# Fitting a minibinder to a DUF1476 domain-containing protein

The binder covers a mostly helical surface of its target, a DUF1476 domain-containing protein, where phenylalanines lie among charged side chains beside a short loop. The 89-residue minibinder meets this surface with its helices 2, 3 and 4.

Target sequence: MPTLADREKEFEARFKHDQEFKFKATARRNRLLGLWAAELLGLLGEAAEVYVKHVVDAQFEPGGDKHVVTKVADDLGAKDPTLTPARVQFELEHFAERAKQQLMQE

Starting binder: MSEEEIVKKAEKFFEALIEAIEDEELREEVKRLLKIAKKDKSEEYLIAAFLKANEILPEGVDEDDPLYEKVEKYRKKFKEALLELLNNQ

Computed backbone of the complex, before any changes:
């Protein structure tokens, strides 16, 4: 029979796994967003991968998702002002769903 | 950097954040992150917990709060350790 300690242990394990899944999904999402933005910036090969890494690393700043959107929007807006923060937020949400689907297939 | 050193950096950041957060619900979330970090020293979890705390920080602590600089100091030390870990993989 599960004790109170057993139920707490199960809750903590699930919480840990949920956080780990969210990290993986977020990293995948940011990589997809970075690749999309790199293409629009005209970056190729290693330059694109460097840019993608910068987008992934942006998640490590306070605000997380908001910082990523702001960074990408600033980068794209310098080249094409029609690529607004609202457009980048829309793409972030699209890539978030795609990232979750990709992780579930692995 | 050892698993113990990374966990100690996590503890310092989370403890500073817990001290600074006034919102009870947000503080309890960070306490949960800390409890699990001390019990299960998974590097993947530590990265995930850091990212969650980064989302909480701007909602839980005003930049004008006198504790903000202490929180940010420990956050940066933990961030640097985690990014170094990721770059070596």
């Amino acid at each position: 029979m599960p004790t109170l300690a057993d139920r707490e242990k199960e809750f903590e394990a699930r919480f840990k796994h949920d956080q780990e899944f969210k990290f993986k999904a977020t990293a995948r999402r940011n990589r997809l967003l970075g690749l999309w933005a790199a293409e629009l910036l005209g970056l190729l090969g290693e330059a694109a991968e460097v840019y993608v890494k910068h987008v992934v690393d942006a998640q490590f700043e306070p605000g997380g998702d908001k910082h990523v959107v702001t960074k990408v929007a600033d980068d794209l807006g310098a080249k094409d002002p029609t690529l607004t923060p609202a457009r980048v937020q829309f793409e972030l949400e699209h890539f978030a769903e795609r990232a979750k689907q990709q992780l579930m297939q692995e | 950097m050892s698993e113990e050193e990374i966990v100690k950096k996590a503890e310092k950041f989370f403890e500073a954040l817990i001290e600074a957060i006034e919102d009870e619900e947000l503080r309890e979330e960070v306490k949960r992150l800390l409890k699990i970090a001390k019990k299960d020293k998974s590097e993947e979890y530590l990265i995930a917990a850091f990212l969650k705390a980064n989302e909480i920080l701007p909602e839980g602590v005003d930049e004008d709060d006198p504790l903000y600089e202490k929180v940010e100091k420990y956050r940066k030390k933990f961030k640097e350790a985690l990014l170094e870990l990721l770059n070596n993989q």

All structures and binding effects described here come from computation, not experiment. Each mutant carries replacements in the binder and is compared with the parent sequence, meaning the best design up to that point.

## 1. E44W, E55Y, K79N and L83W

What happens with E44W and E55Y in helix 3, plus K79N and L83W in helix 4?

Predicted binding is greatly reduced, and the parent sequence stays. The replacements remove charges that pair with target K24, K22 and E61, which may explain the loss. The model cannot place this mutant reliably, so its contacts are unknown.

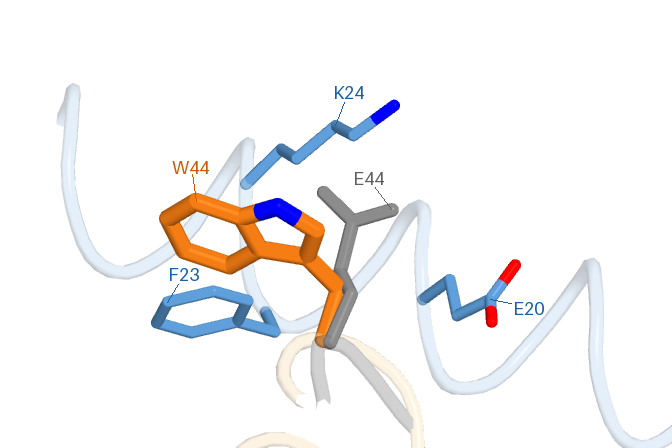
E44W is overlaid on the parent's pose near target E20, F23 and K24, with the old side chain gray, the new one orange and target residues blue. The close-ups each come from a single predicted structure, whose polar contacts are dashed; only those that persist from model to model count as bonds in the text.

## 2. D40W and Y45F

How does the binder fare with D40W in helix 2 and Y45F in helix 3?

Predicted binding is improved, and this becomes the parent sequence. W40 gives up a salt bridge to target K16 but lies against A13 and K16. F45 keeps the tyrosine's contacts with target K16, Q19 and E20, adding F15 and a backbone hydrogen bond to E20. Burying more nonpolar surface plausibly outweighs the lost charge pair.

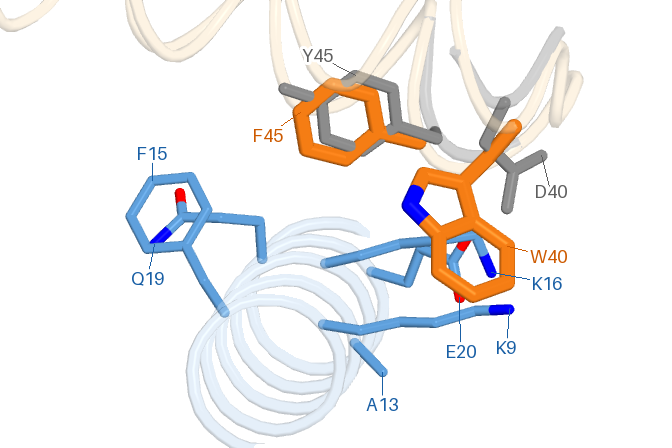
D40W and Y45F are shown with target A13, F15, K16, Q19 and E20.

## 3. K39R and W40N

What follows from K39R and W40N, neighbors in helix 2?

The mutant is less likely to bind, by the model, and is dropped. R39 preserves the salt bridge to target E12, while N40 touches K16 but no longer A13. Losing the broad tryptophan ring seems the likelier cause.

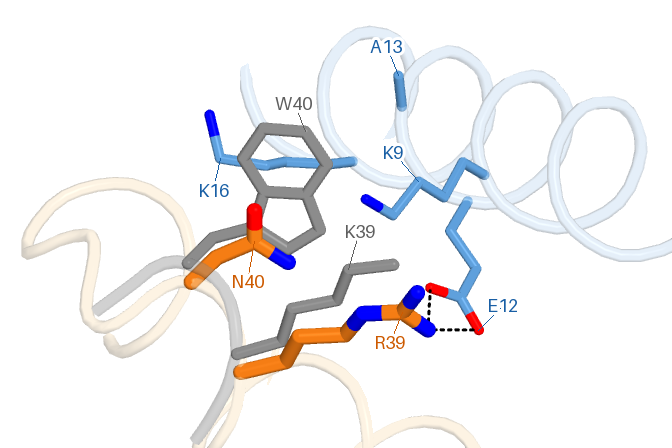
K39R and W40N appear beside target E12, A13 and K16.

## 4. R32F and L83Y

What is the effect of R32F in helix 2 with L83Y in helix 4?

The pair is predicted to be advantageous and enters the parent sequence. Where the arginine meets only target F15, F32 nestles against F11, E12 and F15. Y83 retains contact with target F60 and adds a hydrogen bond to D57. Either replacement could supply the gain.

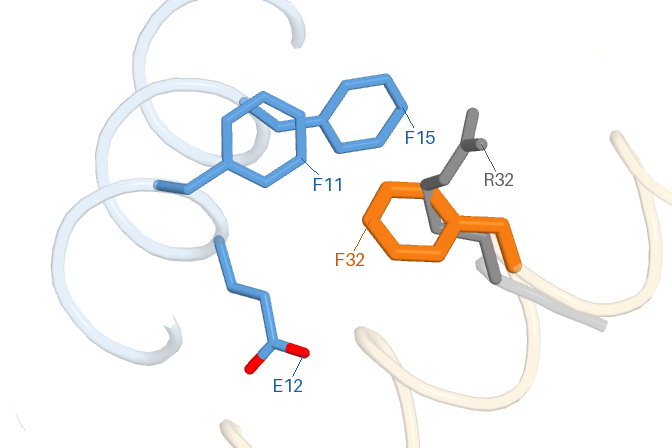
R32F is shown with target F11, E12 and F15.

## 5. I47G and K52N

How do I47G and K52N, both in helix 3, affect the design?

Predicted binding is reduced, so the parent sequence stands. I47 rests on target F23 and F60, whereas glycine only grazes F23. N52 removes a positive charge near target K22 and hydrogen-bonds to Q19, but elsewhere binder E44 loses its salt bridge to K24. The losses apparently outweigh the gains.

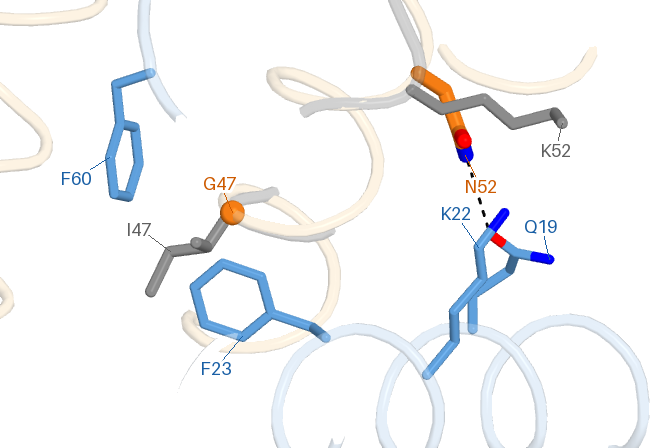
I47G and K52N are drawn with target Q19, K22, F23 and F60.

## 6. I47F and A48F

What comes of placing adjacent rings in helix 3 with I47F and A48F?

They are predicted to be very damaging and are not kept. In the parent sequence, I47 meets target F23 and F60, and A48 sits against Q19. The rings may not fit there, though no dependable bound structure is available to confirm this.

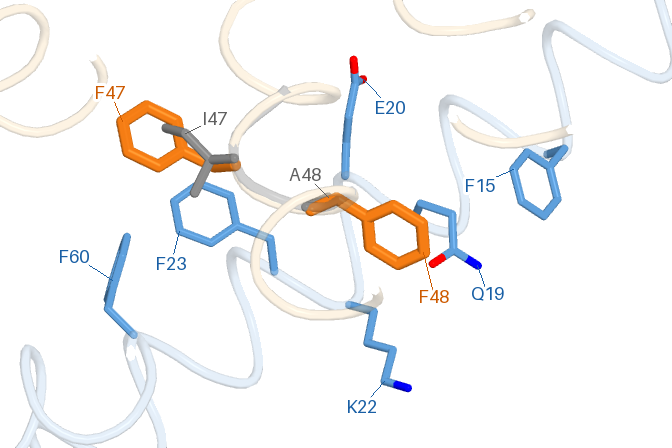
I47F and A48F are overlaid on the parent's pose near target Q19, F23 and F60.

## 7. I47G, F50Y, P58E and Y83L

Where do I47G, F50Y and P58E in helix 3 lead, together with the reversion Y83L?

This mutant is more likely to bind, by the model, and becomes the parent sequence. Y50 stays against target F60 and adds a hydrogen bond to its backbone. E58 engages the target loop that proline only brushes, touching P62 and hydrogen-bonding to the G63 backbone. These gains may offset the packing lost at G47 and the bond to target D57 lost at L83.

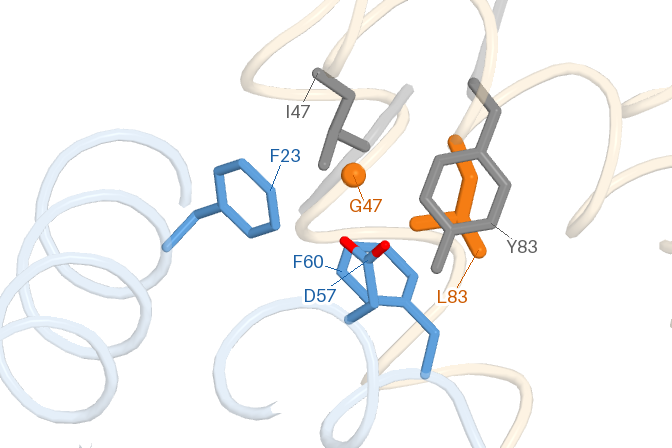
I47G and Y83L appear with target F23, D57 and F60.

## 8. A48I and R75H

Does combining A48I in helix 3 with R75H in helix 4 help or hurt?

Predicted binding is reduced, and neither is retained. I48 touches target Q19 and F23 just as alanine does, so its bulk finds no new partner. The shorter H75 loses the arginine's contact with target P62.

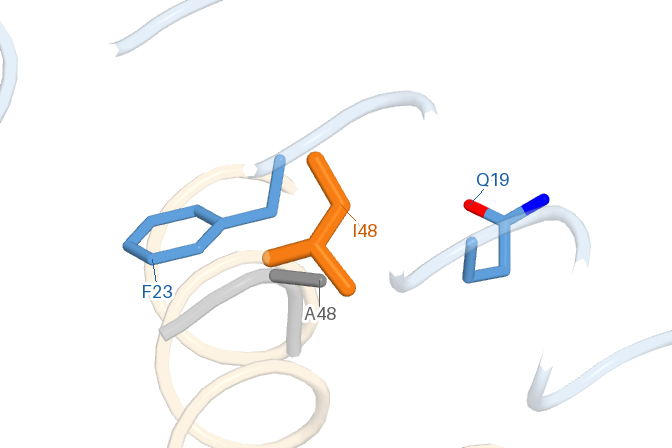
A48I is shown beside target Q19 and F23.

## 9. F32M and A48L

What do F32M in helix 2 and A48L in helix 3 do together?

The model makes this mutant far less likely to bind, and it is discarded. M32 has no stable hold on target F11, E12 or F15, suggesting that a flat ring suits this patch better than a flexible chain. L48 merely keeps the contacts with target Q19 and F23.

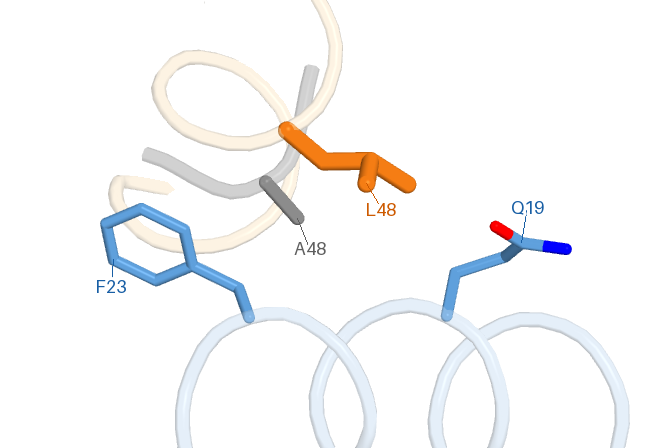
A48L is drawn with target Q19 and F23.

## 10. F45D and L51M

How does the design respond to F45D and L51M in helix 3?

Predicted binding is sharply reduced, leaving the parent sequence in place. D45 forms a salt bridge to target K16, but abandons F15 and Q19 and brings a negative charge near E20. M51 stays on target F23 while shifting from Q59 and F60 to K22 and T26. Both replacements thus give up contact with a target ring.

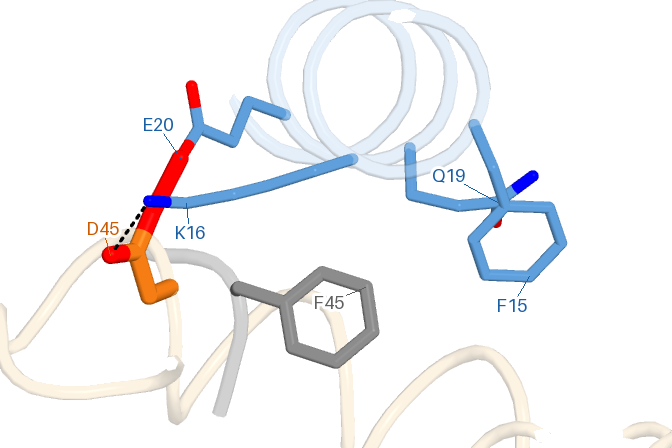
F45D appears among target F15, K16, Q19 and E20.

## 11. F45Y and K79Y

What results from introducing tyrosines through F45Y in helix 3 and K79Y in helix 4?

The combination is predicted to be highly damaging and is set aside. Y45 touches the same target residues as phenylalanine. Y79 stays on target F60 but trades a salt bridge to E61 for a hydrogen bond. That trade or a partly buried hydroxyl may be costly, but the contacts do not explain so large a drop.

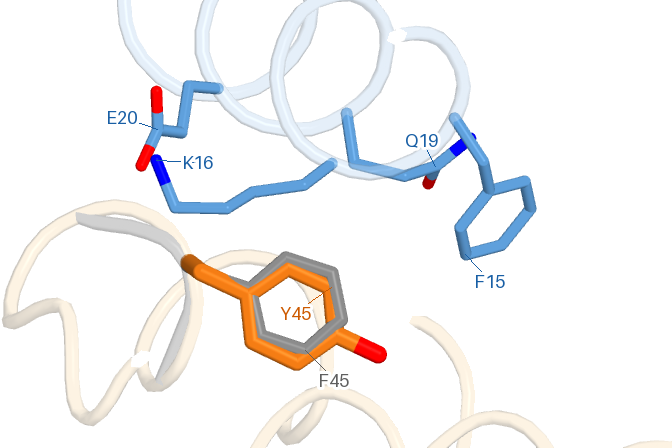
F45Y is shown with target F15, K16, Q19 and E20.

## 12. F32D, K39R, A48Q and L51Q

What if helix 2 takes F32D and K39R while helix 3 takes A48Q and L51Q?

Binding becomes much less likely, by the model, and the parent sequence holds. No trustworthy complex emerges. Polar groups replace side chains that cover target F11, F15, F23 and F60, probably removing much of the hydrophobic interface.

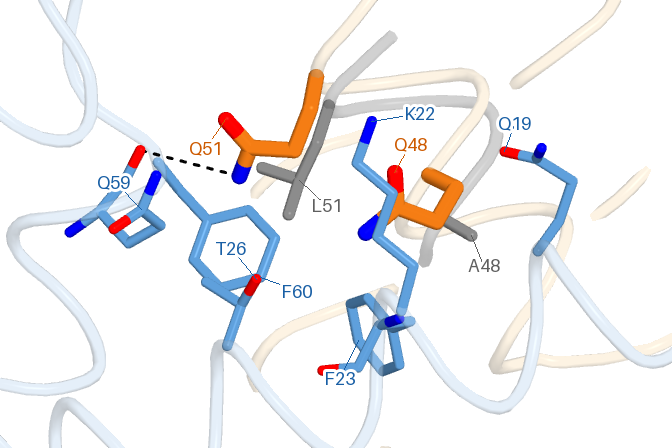
A48Q and L51Q are drawn near target Q19, F23, Q59 and F60.

## 13. F32Y, E44H, A48I and Y50Q

How does F32Y in helix 2 perform alongside E44H, A48I and Y50Q in helix 3?

Predicted binding is greatly reduced, and none carries forward. The mutant's placement is too uncertain to read contacts from. Possible causes include losing the Y50 ring against target F60 and crowding near target Q19 and F23.

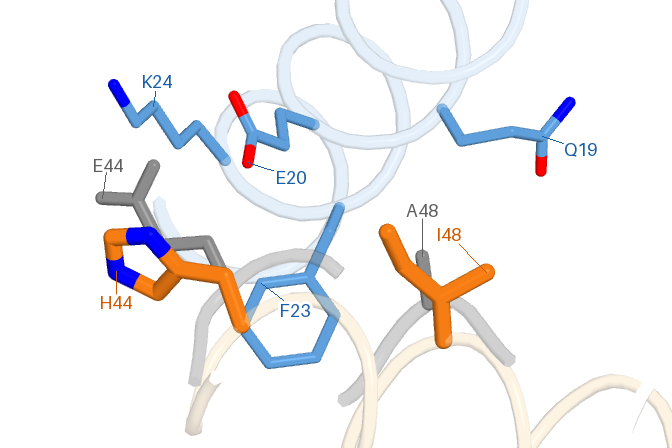
E44H and A48I appear with target Q19, E20, F23 and K24.

## 14. S42D, G47K, L82F and L83Y

What is the outcome of S42D in a loop, G47K in helix 3, and L82F and L83Y in helix 4?

The set is predicted to be severely damaging and is dropped. S42 hydrogen-bonds to target E20, whereas D42 probably repels it, despite pairing with K16. K47 reaches target F23, but binder L86 loses that contact. F82 and Y83 touch only target F60, as the leucines do.

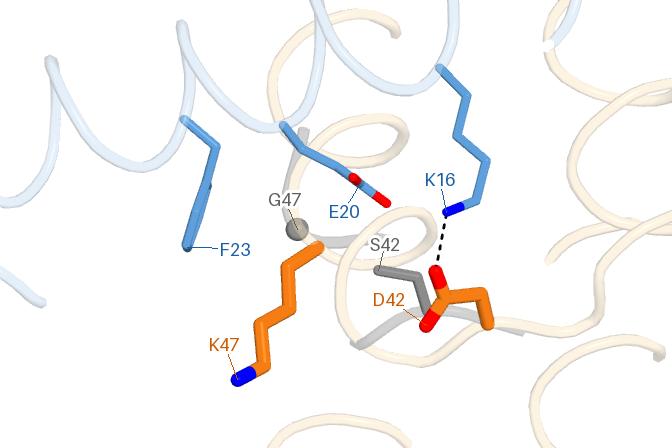
S42D and G47K are shown with target K16, E20 and F23.

## 15. E44D, F45M, Y50A and N54A

What happens when helix 3 carries E44D, F45M, Y50A and N54A?

Predicted binding falls steeply, so the parent sequence remains. M45 reaches only target K16, and A50 cannot make the tyrosine's hydrogen bond to the target F60 backbone. Binder position 54 makes little contact either way. A salt bridge from D44 to target K24 apparently cannot compensate.

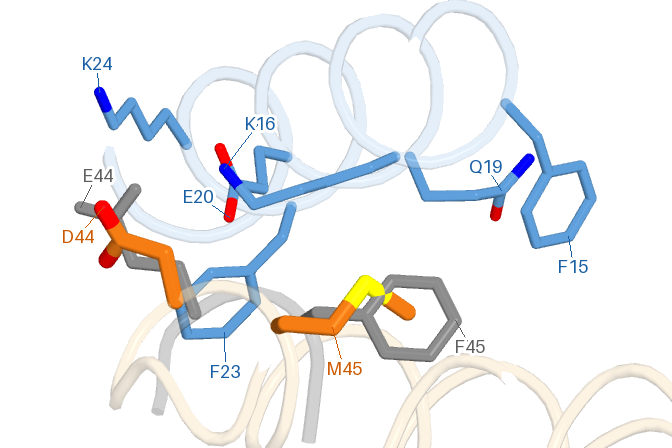
E44D and F45M are drawn with target F15, K16, E20 and K24.

## 16. A48V and L82F

How does the model treat A48V in helix 3 with L82F in helix 4?

It finds the mutant far less likely to bind, and neither replacement is kept. V48 still meets target Q19 and F23, and F82 touches target F23 as well as F60. These contacts leave the loss unexplained, though branched valine suits a helix less well than alanine.

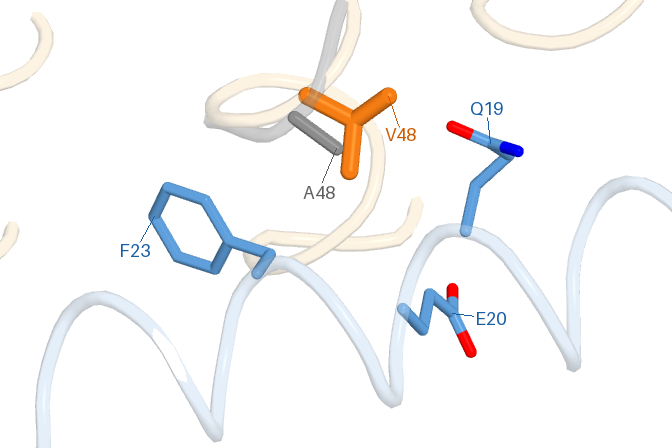
A48V appears beside target Q19, E20 and F23.

## 17. F32W and L51Y

What do the larger side chains of F32W in helix 2 and L51Y in helix 3 bring?

Predicted binding is strongly reduced, and the parent sequence is retained. W32 loses target F11. Y51 adds target T26 to the leucine's contacts, but binder A48 parts from target F23, and binder F45 from E20. The extra bulk may unsettle neighboring packing.

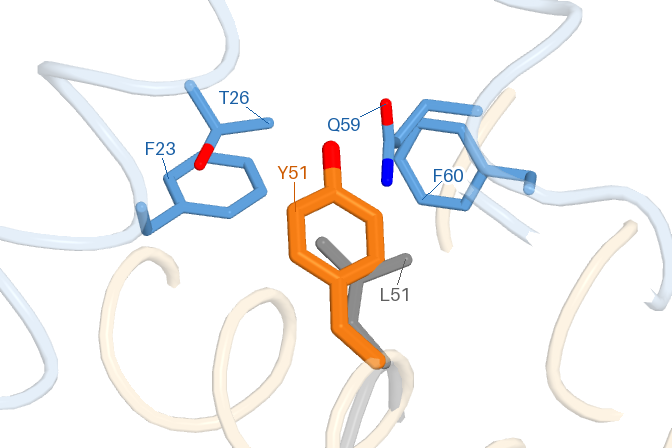
L51Y is shown with target F23, T26, Q59 and F60.

## What this target wants from a binder

The best design is mutant 7, with predicted binding greatly improved over the start. It carries R32F, D40W, Y45F, I47G, F50Y and P58E.

Final binder: MSEEEIVKKAEKFFEALIEAIEDEELREEVKFLLKIAKKWKSEEFLGAAYLKANEILEEGVDEDDPLYEKVEKYRKKFKEALLELLNNQ

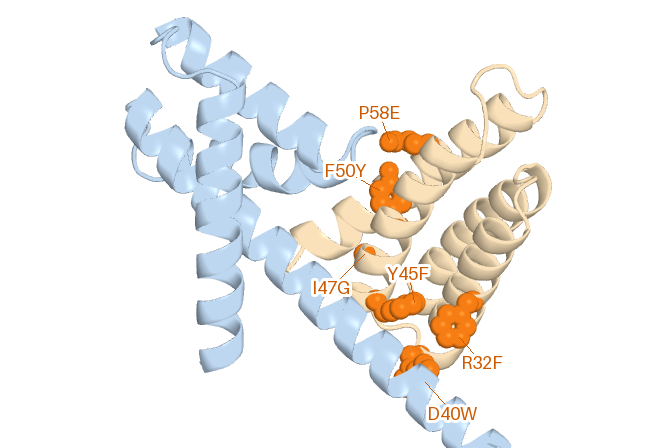
The final complex shows the target in pale blue, the binder in pale orange and side chains that differ from the start as orange spheres.

Since no replacement is tested alone, individual preferences are inferences. The predictions favor aromatic binder residues F32, W40 and F45 along the target helix from F11 to E20, a small A48 against target Q19 and F23, and leucines 51, 82, 83 and 86 around target F60.

Around this core, the favored design has hydrogen bonds from Y50 and E58 to the target backbone and from S42 to target E20. Binder K35 and K39 pair with target E12, K35 also with E8, and binder K79 with target E61.

The predictions argue against enlarging binder position 48, exchanging F32, F45 or L51 even for similar residues, removing the charge at position 79, or adding acidic side chains near target E20.